# Shaping a minibinder to a WXG100 protein

The surface covered by this binder consisted of a proline-rich loop and a neighbouring helical face, where aromatic side chains lay among charged ones. It belonged to a WXG100 family type VII secretion target from Streptomyces. Every structure and binding outcome here was computed, and none was measured.

Target sequence: MADTIEELIGMRRATDQAHVRVTELREELGPPATEPWSEAQTTTYETAWRAWRDLERDLQEAITQYARNEGLDRNDIEQAMRNAR

Starting minibinder, 78 residues: SYLLERIKKVLEKAEKLLKENPELVSSKIKKTFKQFKNIFEDYEESGISDEQKIEFLLDRVEEFLEDFEKMVKKAKNQ

The binder laid helix 3 across target R26, Y45, W49 and R50, while helix 2 touched the loop spanning target P31 to W37. Each step made replacements in the parent sequence, the best design up to that point, and was compared with it. Residues below are the binder's unless marked as the target's.

## Helix 3 across the site

The first step introduced R60Q and D67E, and the variant was predicted to bind worse. Q60 removed a positive charge near target R26 but lost packing on target Y45. The longer E67 no longer hydrogen-bonded to the backbone of target A33. Either loss may have mattered, and the starting sequence remained the parent.

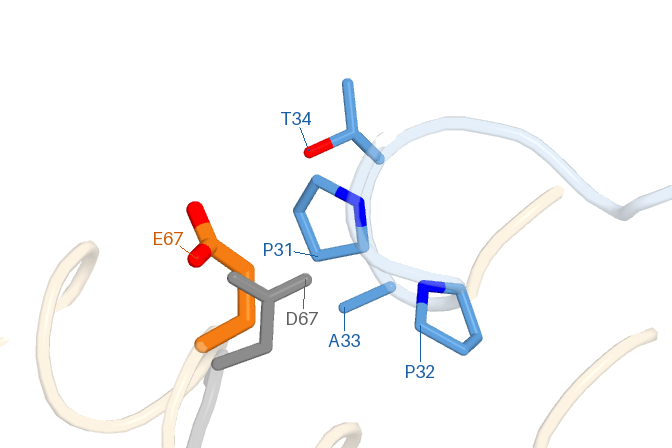
D67E beside target P31, P32, A33 and T34, with the old side chain gray, the new one orange and target residues blue. The close-ups each come from a single predicted structure, whose polar contacts are dashed; a bond that most other predictions lack is treated as absent in the text.

For E55I with R60W, the prediction was far worse. E55 had rested on target W49, and R60 on target W37 and Y45. Both replacements added hydrophobic character, but no reliable pose emerged to explain the result, and neither was kept.

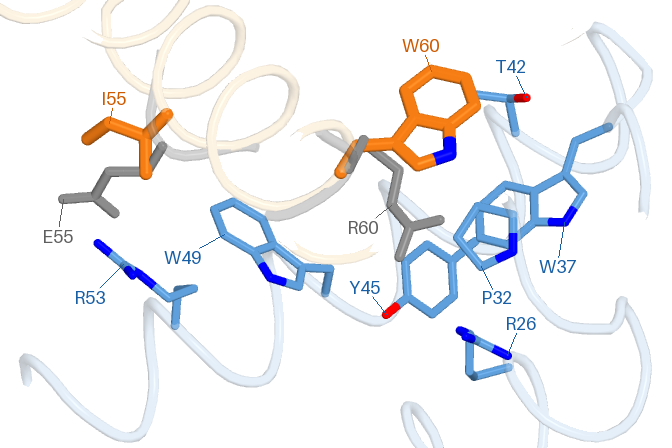
R60W and E55I with target R26, W37, Y45 and W49.

Introducing D50N and D67Y gave much looser predicted binding. The pair removed the charge that bridged to target R50 and put a bulky ring where aspartate had met the target loop. Crowding was plausible, although the complex was too uncertain to show it. Both were discarded.

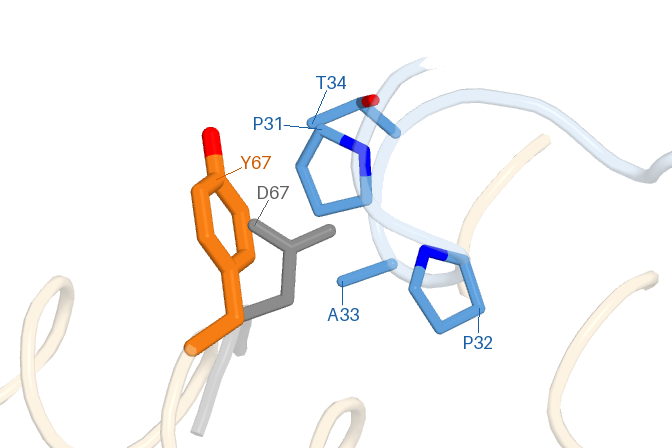
D67Y beside target P31, P32, A33 and T34.

The variant carrying Q52L, R60Q, E63M and D67S was predicted to bind better. L52 traded hydrogen bonds to target R50 and D54 for packing on target W49. M63 gave up a salt bridge to target R26 but spread across target R26, P32, W37 and Y45. Q60 made only faint contact, and S67 rested on target P31. Covering aromatic surface with nonpolar side chains may have helped, though no replacement was isolated. All four entered the parent sequence.

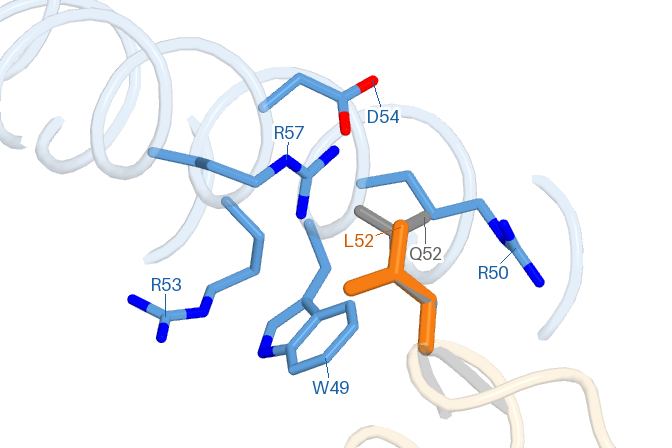
Q52L with target W49, R50, R53 and D54.

## The helical face and the adjoining loop

For I29A with K53T, the computed verdict was better. K53 had paired with target E46 but stood near the like charge of target R50. Neutral T53 hydrogen-bonded to that arginine instead, perhaps relieving repulsion. A29 only grazed target A33, where isoleucine had packed, and D50 lost its salt bridge. Both replacements were carried forward.

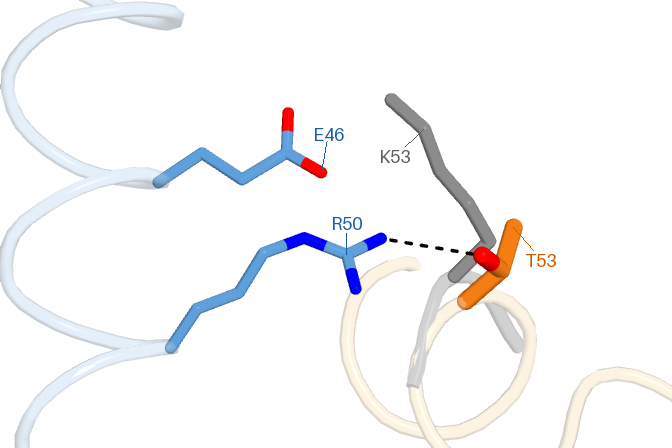
K53T with target E46 and R50.

With E55A and F64I, predicted binding loosened. A55 still touched target W49 but could not keep the salt bridge E55 had formed with target R53. I64 left target A33 and merely brushed target P32. Each side apparently lost something useful, and the parent sequence stood.

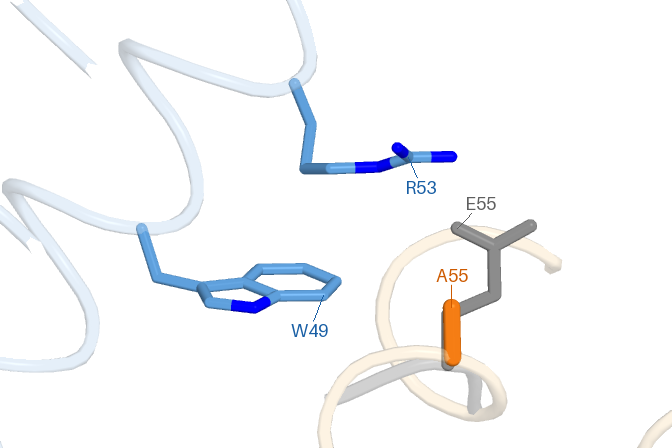
E55A with target W49 and R53.

The F56L and S67D variant was expected to bind far worse. F56 had spanned target T42, Y45, E46 and W49, whereas leucine reached only the latter pair. D67 gained hydrogen bonds to target A33 and T34, so suspicion fell mainly on the missing aromatic ring. Neither replacement was retained.

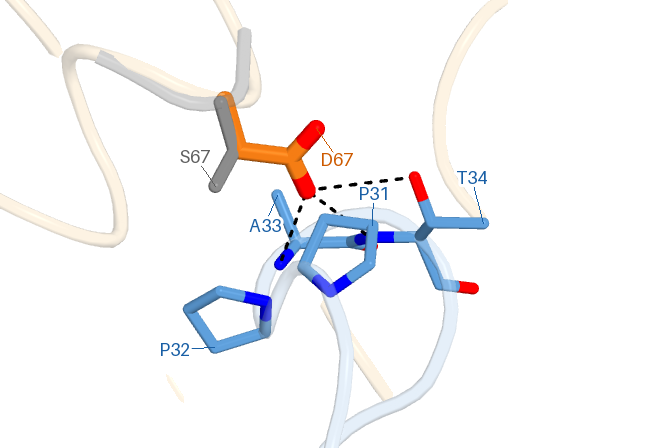
S67D beside target P31, P32, A33 and T34.

For D59I with S67N, the prediction came out far worse. D59 had formed a salt bridge with target R26 and a hydrogen bond with target Y45, neither available to isoleucine. Asparagine enlarged the side chain facing target P31. Without a dependable pose, the cause stayed unresolved, and the pair was dropped.

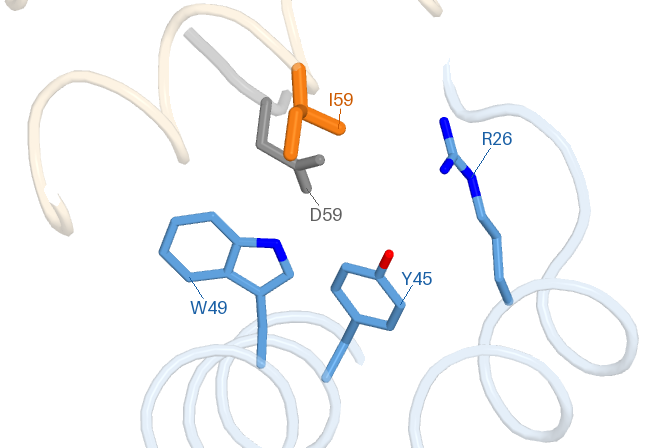
D59I with target R26, Y45 and W49.

Introducing L52V and F68M left predicted binding about the same. The shorter V52 lost target R50 and R53 but kept target W49, suggesting that the tryptophan was the more important partner. M68 packed on target A33 as phenylalanine had. The parent sequence was unchanged.

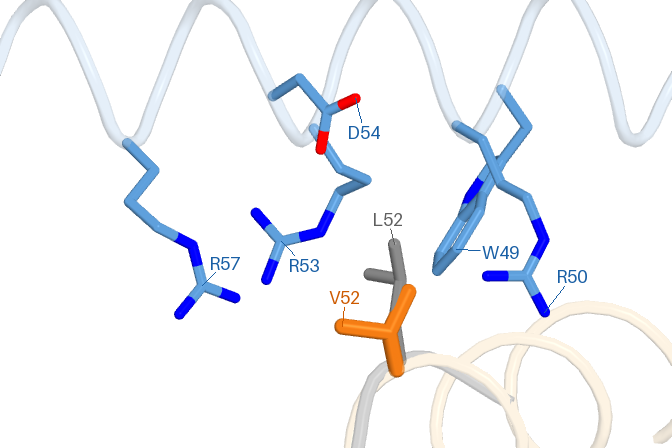
L52V with target W49, R50 and R53.

## The rim and the loop contacts

The V25L and E44V variant was predicted to bind better. Neither position had made steady contact with the target. Afterwards, L25, in a binder loop, just reached target A33, while V44 in helix 2 still made none. S67 gained packing on target P32, and F68 left target A33. These small shifts did not clearly explain the gain. Both replacements joined the parent sequence.

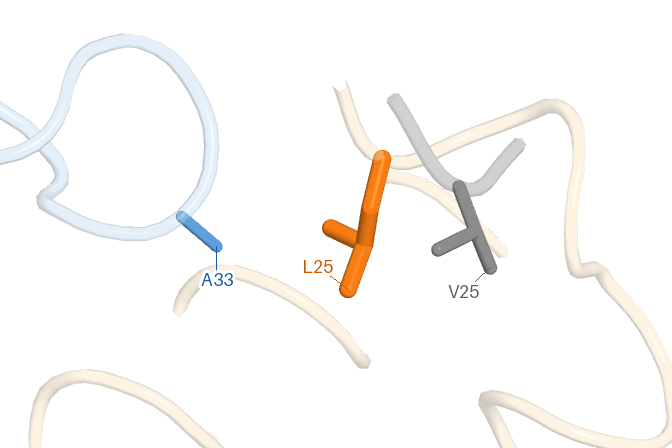
V25L near target A33.

For L25S, L52D, T53I and F56Y, the computed verdict was far worse. The set shortened residue 25, put a charge where leucine had covered target W49, removed the hydroxyl available to target R50 and added one to the closely packed F56 ring. No trustworthy pose distinguished these effects, and all were rejected.

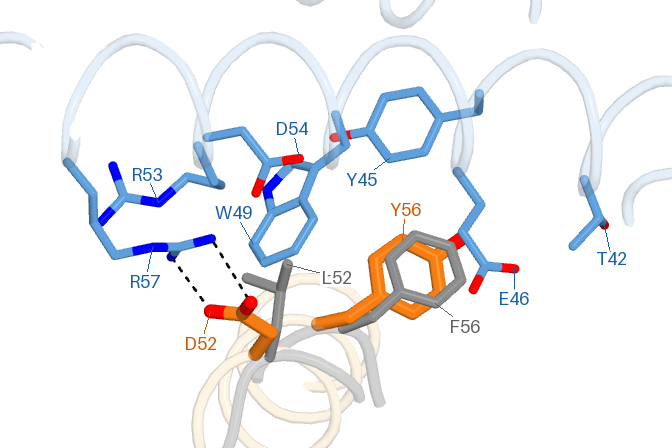
F56Y and L52D with target Y45, E46, W49 and R53.

With F64I and S67M, predicted binding became much looser. I64 lost the packing on target P32 and A33. In this parent, S67 had hydrogen-bonded to the backbone of target A33, but methionine touched only target P31. The binder shifted and M71 also left target A33, suggesting a poorer fit to the loop. Neither was kept.

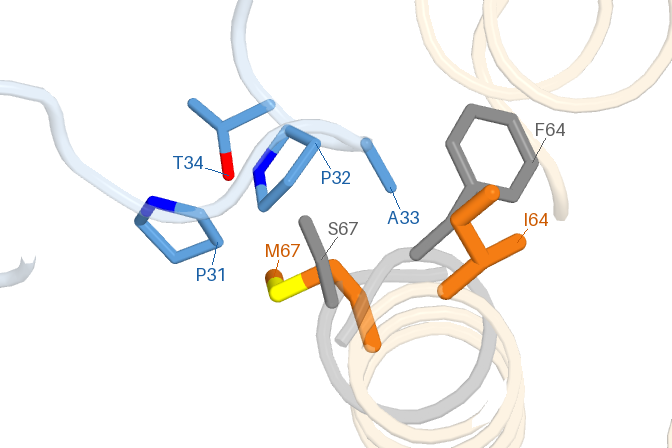
S67M and F64I with target P31, P32, A33 and T34.

The K28L and M71N variant was expected to bind far worse. K28 had packed on target P36 and M71 on target A33. Both long, flexible side chains were shortened, possibly loosening their hold on the loop, but no credible complex was obtained. The parent sequence stood.

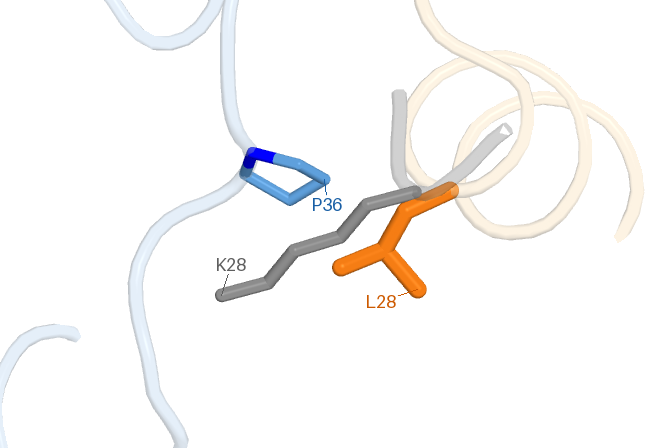
K28L near target P36.

## The aromatic patch and its arginines

For D59L with M71I, the prediction was essentially no difference. L59 packed on target Y45 and W49 in place of aspartate's polar bonds, while E66 took over the salt bridge to target R26. I71 kept contact with target A33. Position 59 thus appeared not to require a charge, but the pair was not adopted.

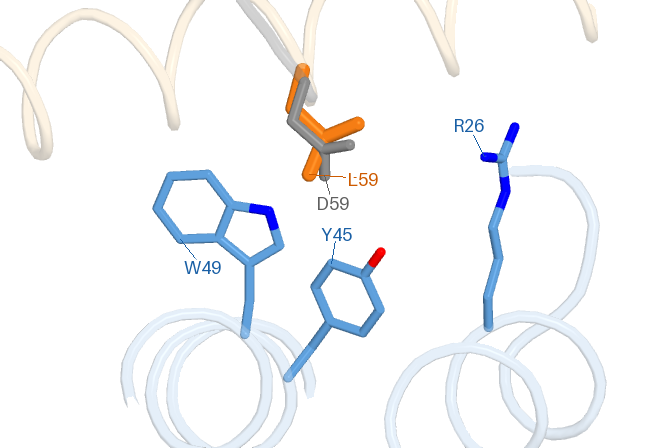
D59L with target R26, Y45 and W49.

Introducing E55K and M63V gave far looser predicted binding. K55 lost both target W49 and R53, consistent with repulsion between lysine and arginine. The short V63 touched only target P31, abandoning the patch methionine had covered. Either could have been costly, and both were discarded.

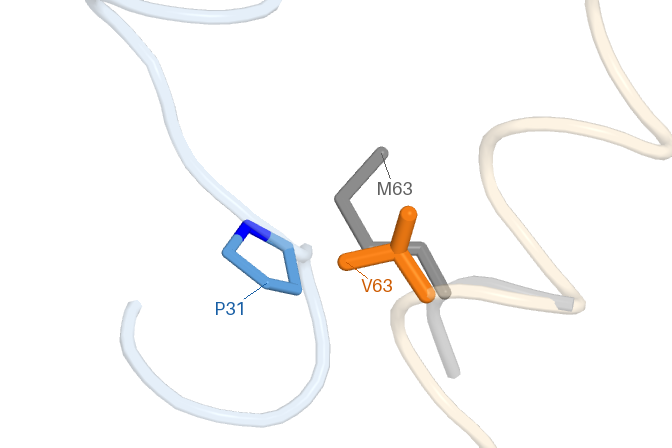
M63V near target P31, with the old binder laid onto the new pose.

The L52M and F64L variant was predicted to bind worse. M52 kept leucine's partners and added target R50, but L64 lost target P32. S67 also slipped from target P31 and P32, and E55 lost its salt bridge. A poorer loop fit may have outweighed the added contact, and the parent sequence was retained.

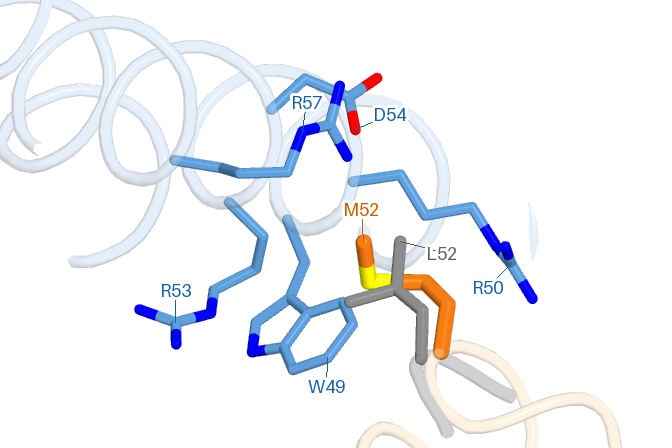
L52M with target W49, R50 and R53.

## The whole interface

The best design carried V25L, I29A, E44V, Q52L, K53T, R60Q, E63M and D67S. It was predicted to bind far better than the start, with a confidently modelled interface.

Final sequence: SYLLERIKKVLEKAEKLLKENPELLSSKAKKTFKQFKNIFEDYVESGISDELTIEFLLDQVEMFLESFEKMVKKAKNQ

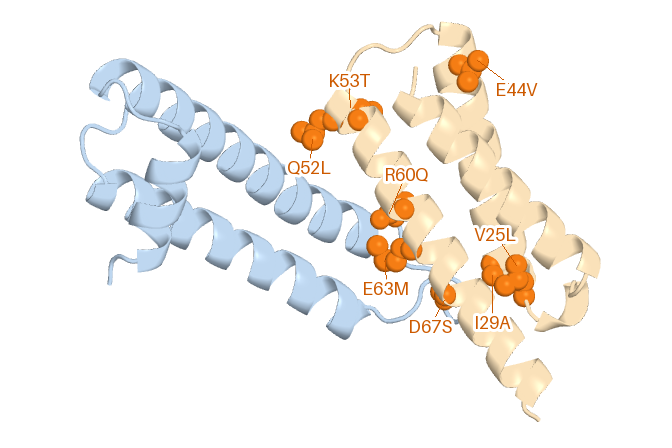
The final complex, with the target pale blue, the binder pale orange and side chains differing from the start as orange spheres.

On the target's helical face, the predictions favored phenylalanine at binder position 56 across target Y45 and W49, a nonpolar side chain at 52 against target W49, and a long, flexible methionine at 63 reaching target P32, W37 and Y45. The surrounding arginines appeared to suit acidic or neutral partners: E55 for target R53, T53 for target R50 and D59 for target R26, although leucine was tolerated at 59 alongside M71I.

At the target loop, the predictions favored phenylalanine at 64, a small hydrogen-bonding residue at 67 and a nonpolar one at 71, with K28, A29 and T32 resting on target P36. They argued against positive charges facing the arginines, smaller side chains at 56, 63 or 64, and bulk at 67. Because replacements always came in groups, each of these preferences remained an inference.